# Reshaping a minibinder against prefoldin subunit alpha

The surface we are looking at combines a helix, neighbouring strands and loops, with charged and polar side chains set around hydrophobic ones. It belongs to prefoldin subunit alpha from Methanomassiliicoccales, and a helical minibinder of 63 residues covers it.

Here is the target: MNEQEIRQAMSTLEVFRAQLESITQNQQLVQMSLEELGRAKETLTQYQKAAEGDELLVPIGGNSFVFAKVASTDKAIVGVGTGISVERSMDDAIKTMDDRAAELIDSMKKLTDRRMMIEEQASTLSQVVERELQALQQYRG

And here is the starting binder: SAQKRLLLQIVLDWAIDQDPEQVASVFRLVMERWGISDEELLEAVRKHGMTEGMRRALRILFS

Here is the predicted structure of the unmutated complex.
Amino acid sequence: MNEQEIRQAMSTLEVFRAQLESITQNQQLVQMSLEELGRAKETLTQYQKAAEGDELLVPIGGNSFVFAKVASTDKAIVGVGTGISVERSMDDAIKTMDDRAAELIDSMKKLTDRRMMIEEQASTLSQVVERELQALQQYRG
Amino acid sequence: SAQKRLLLQIVLDWAIDQDPEQVASVFRLVMERWGISDEELLEAVRKHGMTEGMRRALRILFS
Repeated sequence: MNEQEIRQAMSTLEVFRAQLESITQNQQLVQMSLEELGRAKETLTQYQKAAEGDELLVPIGGNSFVFAKVASTDKAIVGVGTGISVERSMDDAIKTMDDRAAELIDSMKKLTDRRMMIEEQASTLSQVVERELQALQQYRG
Repeated sequence: SAQKRLLLQIVLDWAIDQDPEQVASVFRLVMERWGISDEELLEAVRKHGMTEGMRRALRILFS
């Protein structure tokens, strides 16, 4: 490897590092969304078991709550994953949470596979660059 | 009860990103108003998923 080829390889390693950082950030966002959907599903499940007139707290911001009561357990308004929310039966609302989670689980798998592939490429190239730099140092001294 | 579980789910969702002293204060009020025991709160936190903020809030609450 000549000196220009070593510099180019080191530049490629920097691209791999940036790609890995981006993938890790995306995995963190997907994981946070999965946890949010799991909590939404649990809340809907408990709400389905509630009785009309049961007391609730409604968070209103500013570390504050108002009192409310369960009015109906038949329907909920749920996000469908596109920035749109729709009214659905409670059973369909819970299924919506499961369907959205399944899509995110698939996305996490794809991110993990891509991360592993880039990690392998970066490891291989890093070993070559380190060996070639050691060889250059031996010539110089 | 179902009502207690729903109340705790709502409060715990709120608590995820809140200041631990505020969380402890709200836990105390909710426990008193609805007769929620220490064990019921701890079980709900474990089922929900304990954040570091919740852990600190529990230390404040039970200190």

Structures and outcomes alike are computed, not measured, with each swap's effect inferred from how a model rates the interface. Every variant is built on, and compared with, the best design so far, which we call the reference. Swaps are always in the binder.

## R to E at position 5

We begin in the binder's first helix, where R5 lies against target Q46 and hydrogen-bonds to it. With E here, computed binding holds steady, and the reference stays. E5 only grazes Q46, which suggests that this contact contributes little.

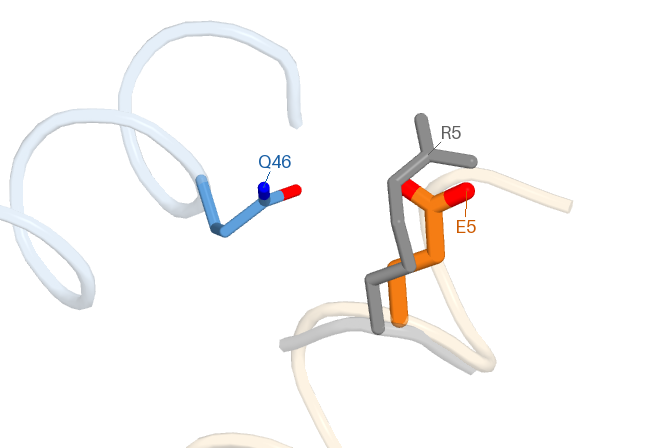
R to E at position 5 beside target Q46, with the old side chain gray, the new one orange and target residues blue. In every panel, a dashed line is a polar contact in that particular model; the description keeps to bonds found in a majority of the models.

## W to Y at position 34

In the second helix, W34 hydrogen-bonds to target E55 and rests against E55, L57 and F67. The Y variant outperforms in silico and becomes the reference. Y34 retains the bond and packing with E55 alone. Its hydroxyl may suit that carboxylate better, though the contacts don't clearly explain the gain.

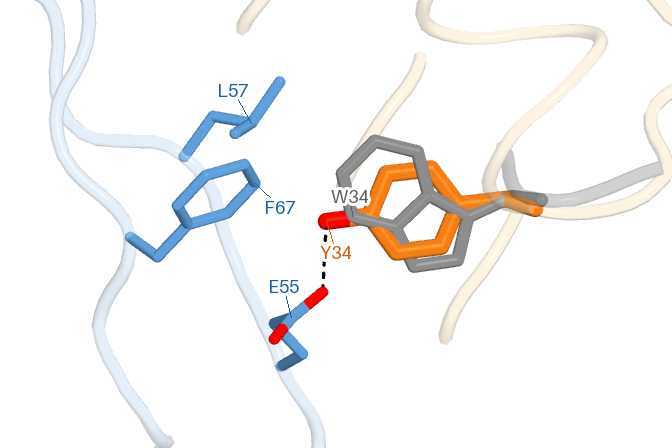
W to Y at position 34, with target E55, L57 and F67.

## W to Q at position 14

Binder W14 spreads across target P59, N63 and F65. When we put Q there, the predicted effect is negative, so W stays. The model cannot place this variant reliably. Presumably a flexible amide is a poor substitute for a broad ring against proline and phenylalanine.

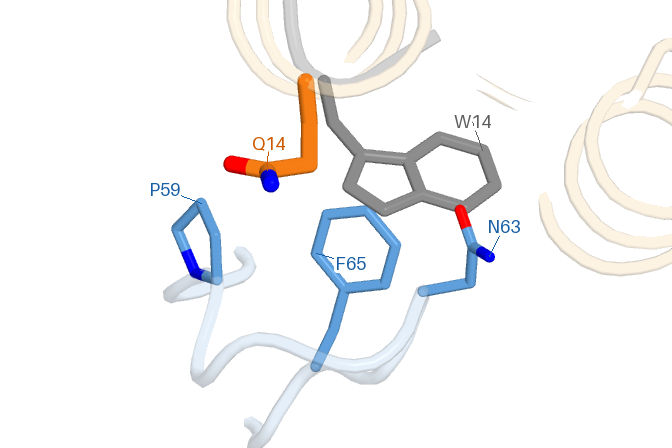
W to Q at position 14, with target P59, N63 and F65.

## R to W at position 33

R33, in the binder's second helix, forms a salt bridge with target E55 and leans on F67. Swap it for W and computed binding goes down, so we keep R. There is no dependable structure to inspect, but losing the positive charge is a plausible cause.

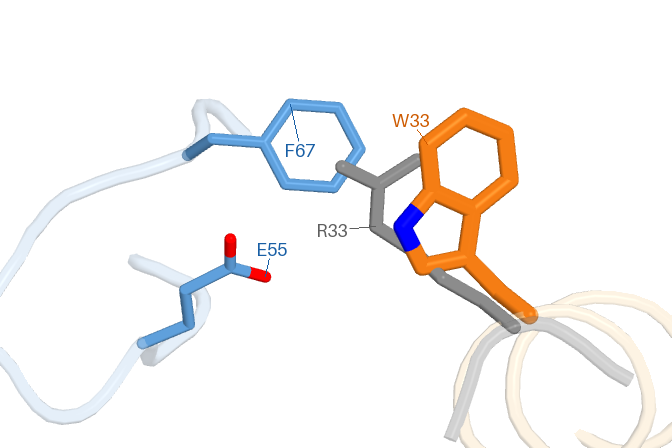
R to W at position 33, with target E55 and F67.

## Q to H at position 9

Binder Q9 sits against E42 and T43 on the target's helix. The H variant underperforms in silico and is set aside. H9 touches target R39, E42 and T43, and hydrogen-bonds to the backbone of R39 and T43 and to the T43 side chain. Meanwhile, binder D13 loses its bond to T43, so the ring may be competing with a neighbour.

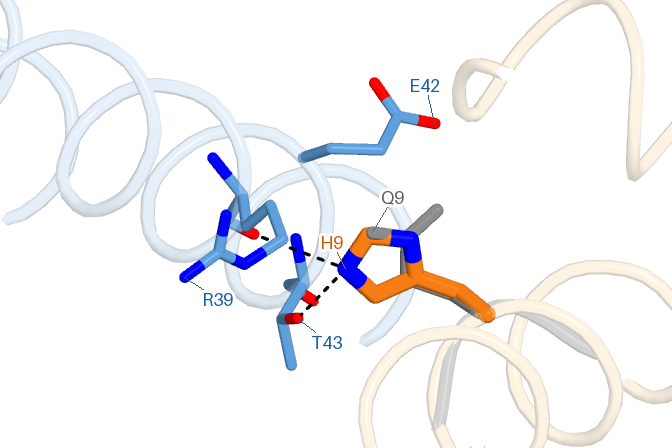
Q to H at position 9, with target R39, E42 and T43.

## W to Y at position 14

Now Y replaces the W that covers target P59, N63 and F65. Computed binding falls, and the reference is unchanged. Y14 still meets N63 and F65, even hydrogen-bonding to N63, but it misses P59. The new bond apparently cannot repay the lost coverage.

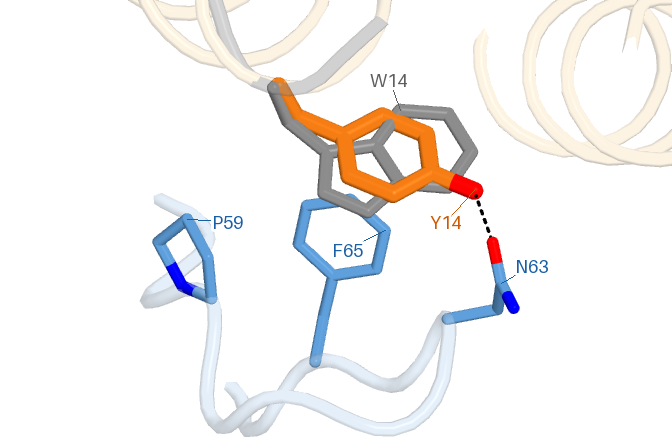
W to Y at position 14, with target P59, N63 and F65.

## H to F at position 48

From the binder's third helix, H48 touches target R39. For F, the predicted effect is positive, and we carry it forward. F48 also lies against R39. Elsewhere, binder L7 picks up target L57, while binder D13 loses its packing with R39 and its bond to T43. These mixed shifts offer no clear explanation.

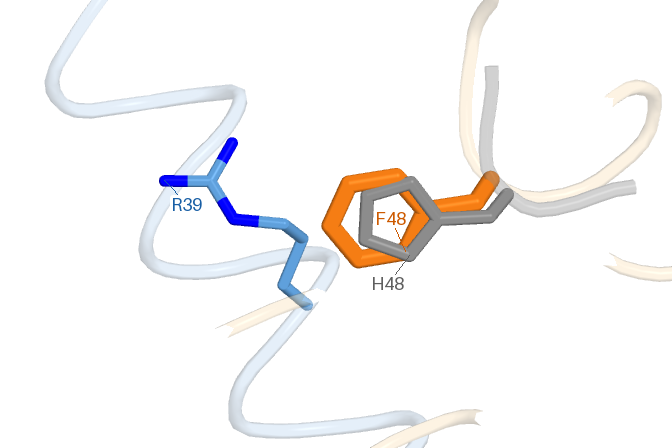
H to F at position 48, with target R39.

## W to F at position 14

We return to binder W14 and its target partners P59, N63 and F65, this time with F. Computed binding drops sharply, and W remains. Like Y, F reaches N63 and F65 but not P59. It also lacks the hydroxyl for bonding to N63, which may explain the larger loss.

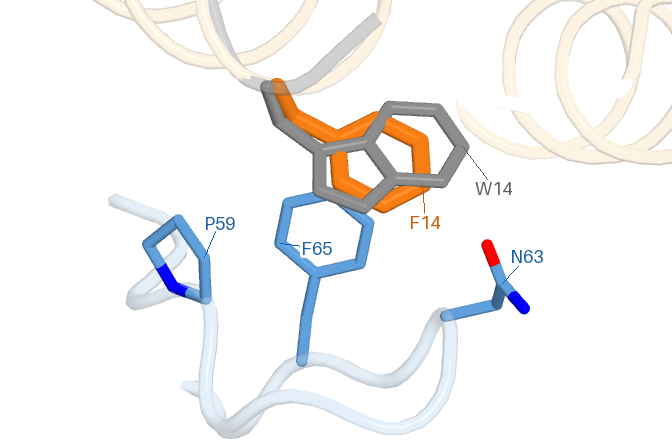
W to F at position 14, with target P59, N63 and F65.

## R to T at position 5 and L to M at position 6

Binder R5 touches target Q46, and binder L6 touches Q46 and Y47. With T and M introduced together, the predicted effect is neutral, and neither is kept. T5 holds on to Q46, M6 meets target Y47, A50 and L56, and binder Q9 slips off T43. Flexible, hydrophobic M seems to fit, although the swaps could be offsetting each other.

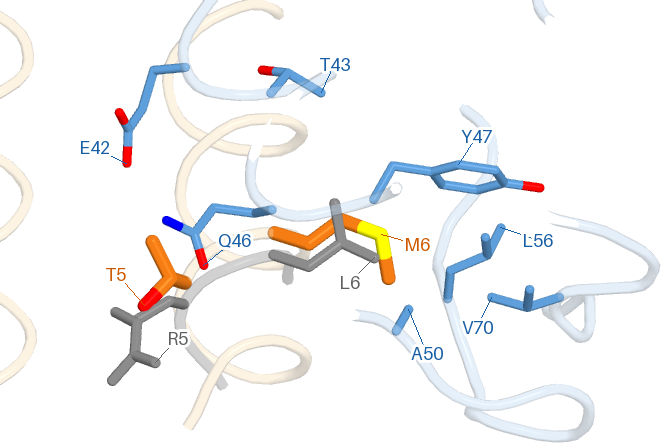
R to T at position 5 and L to M at position 6, with target residues including Q46, Y47, A50 and L56.

## Q to T at position 22

Binder Q22 rests against N63, in a target loop, and hydrogen-bonds to it. The T variant runs level with the reference in silico and is not adopted. T22 touches N63 without the bond, so that bond looks dispensable.

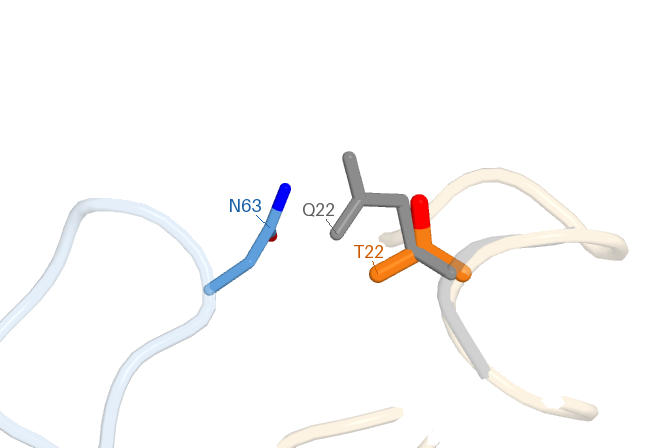
Q to T at position 22, with target N63.

## Q to E at position 3 and L to G at position 6

Binder Q3 contacts target D54 and hydrogen-bonds to the E55 backbone, while binder L6 lies against Q46 and Y47. Changing them to E and G has a strongly negative predicted effect, and both swaps are dropped. The binder's placement becomes uncertain. E may be repelled by the acidic D54 and E55, and G removes packing and tends to loosen helices, but we cannot separate their effects.

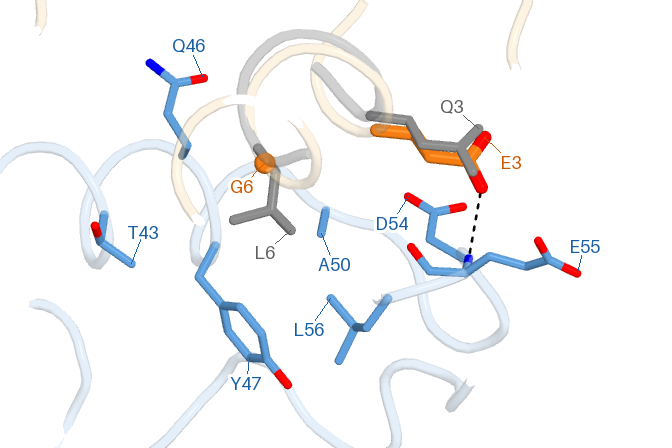
Q to E at position 3 and L to G at position 6, with target residues including Q46, Y47, D54 and E55.

## L to F at position 6

Here only L6 changes, bringing F to its spot against target Q46 and Y47. This variant underperforms badly in silico, so L stays. No trustworthy arrangement emerges. Since M appears tolerated, the problem may be the ring's rigid bulk.

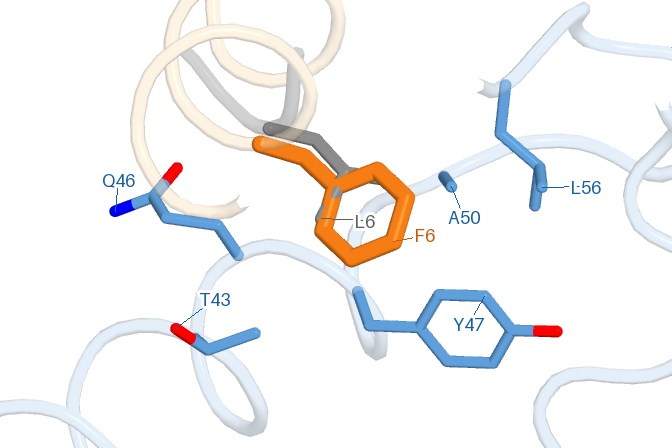
L to F at position 6, with target T43, Q46, Y47, A50 and L56.

## R to F at position 33

F now replaces the R that pairs with target E55 and touches F67. Computed binding goes far down, and we retain R. F33 keeps the F67 contact, but the salt bridge is gone, as are the hydrogen bonds from binder Q3 and Y34 to E55. R33 may therefore support a wider polar network.

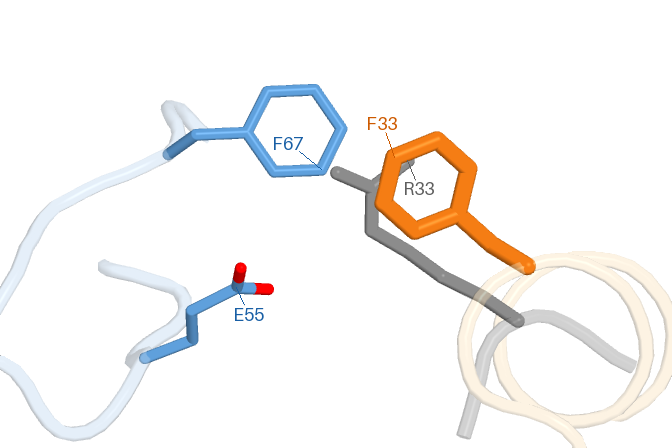
R to F at position 33, with target E55 and F67.

## L to N at position 7 and Q to E at position 22

Binder L7 sits against L56 and L57 on a target strand, and binder Q22 touches and hydrogen-bonds to target N63. With N and E in their places, computed binding goes up, and both enter the reference.

N7 hydrogen-bonds to the backbone of target E55 and L57 and still touches L57, while E22 keeps the N63 bond. Binder I10 gains packing with L56 and L57, and binder Q3 with E55. An amide can both donate and accept hydrogen bonds, which suits exposed strand backbone. That is a plausible reason, but neither swap is tested alone.

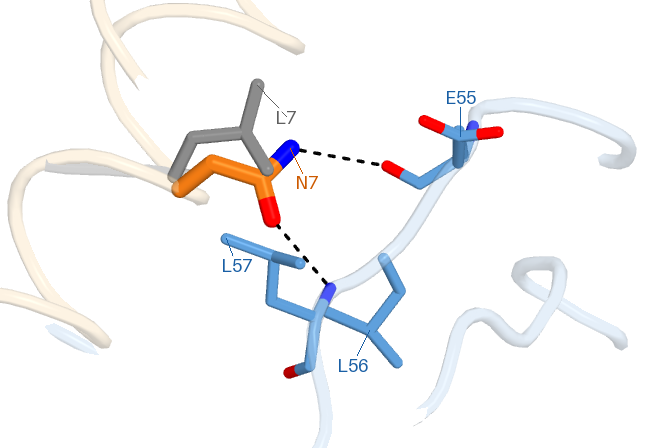
L to N at position 7, with target E55, L56 and L57.

## R to P at position 33

Binder R33 still engages target E55 and F67 when P takes its place. The predicted effect is heavily negative, and the reference stands. P33 makes no lasting contact with the target, and proline may also distort the helix.

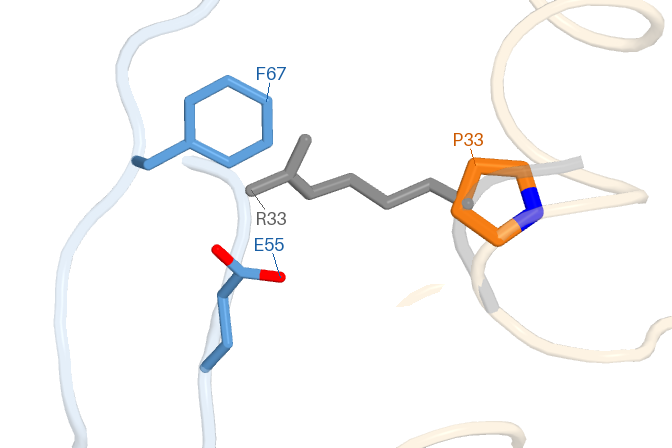
R to P at position 33, with target E55 and F67.

## D to N at position 13

In the reference, D13 forms a salt bridge with target R39. Its neutral counterpart, N, outperforms it in silico and is carried forward. N13 trades the bridge for a hydrogen bond to target T43. Perhaps an amide is cheaper to withdraw from water here than a carboxylate.

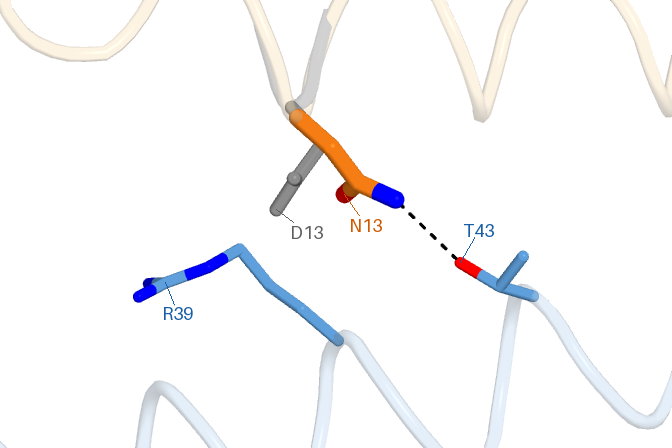
D to N at position 13, with target R39 and T43.

## F to D at position 48

Binder F48 rests on target R39. Swapping in D leaves computed binding about where it is, so F stays. D48 hardly reaches R39, but binder N13 now touches it, among other small shifts. That may compensate, and a ring does not seem essential in this setting.

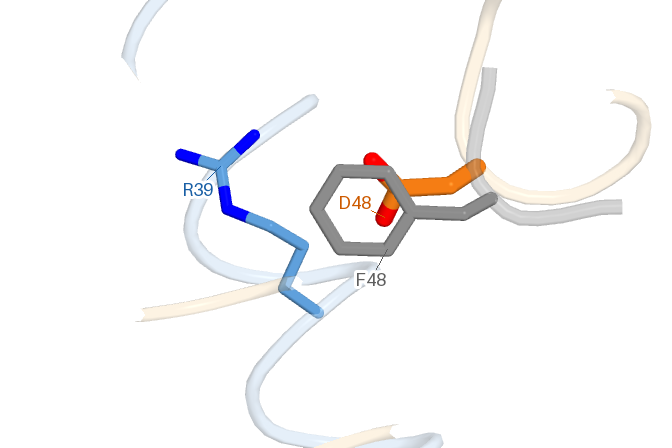
F to D at position 48, with target R39.

## R to N at position 33

We try N in place of R33, the partner of target E55 and F67. Computed binding declines, and R is retained. N33 hydrogen-bonds to E55 but loses F67, so a short, neutral side chain seems to do only part of the job.

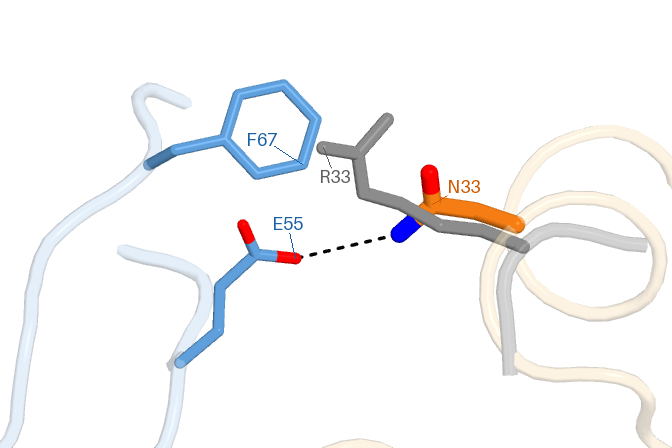
R to N at position 33, with target E55 and F67.

## Y to R at position 34

Binder Y34 hydrogen-bonds to target E55 and, in the current reference, lies against both E55 and L57. The R variant underperforms by a wide margin in silico and is discarded. R34 touches E55 and forms a salt bridge with it, but leaves L57. Charge pairing apparently cannot replace an aromatic ring with a hydrogen-bond donor, which both W and Y provide.

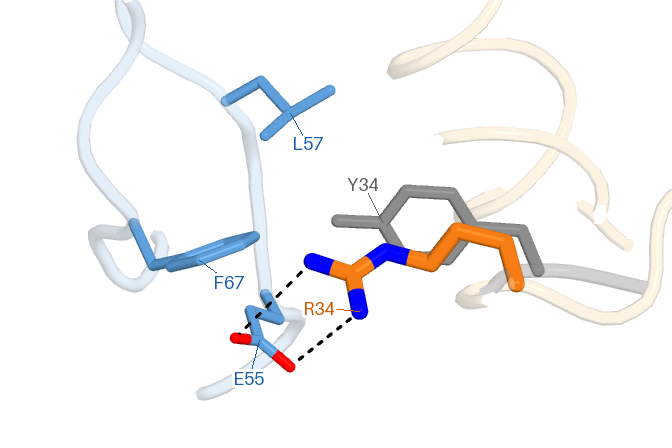
Y to R at position 34, with target E55, L57 and F67.

## The swaps carried forward

The best design overall is the reference established by D to N at position 13. It also carries W to Y at position 34, H to F at position 48, L to N at position 7 and Q to E at position 22. It far outperforms the start in silico, and its interface is predicted with confidence.

Here is its sequence: SAQKRLNLQIVLNWAIDQDPEEVASVFRLVMERYGISDEELLEAVRKFGMTEGMRRALRILFS

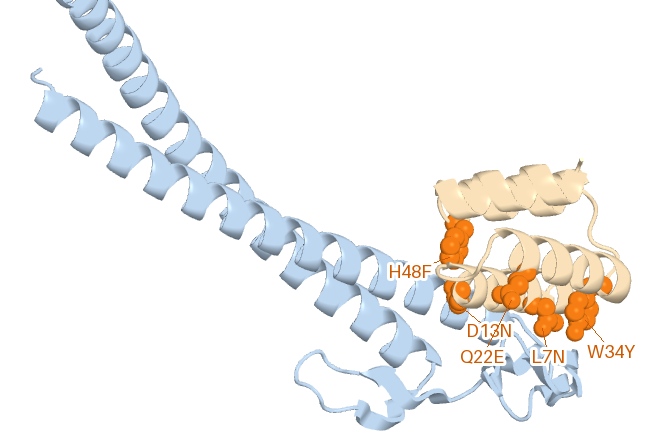
The whole final complex, with the target pale blue, the binder pale orange and side chains that differ from the start as orange spheres.

So what does this target want? The predictions favor a broad ring at binder position 14, where W covers target P59, N63 and F65. Around target E55, they favor a long, positive R at 33 that also reaches F67, and an aromatic hydrogen-bond donor at 34, preferably Y.

Along the binder's first helix, they favor a medium-sized hydrophobic residue at 6, Q over H at 9, and a neutral amide at 13 facing target T43. N at 7, bonding to the target's strand backbone, is favored in combination with E at 22. Binder positions 5, 22 and 48 look more forgiving.

The predictions argue against shrinking W14, removing the charge at 33, or putting R at 34 or F at 6. They also disfavor pairing E at 3 with G at 6.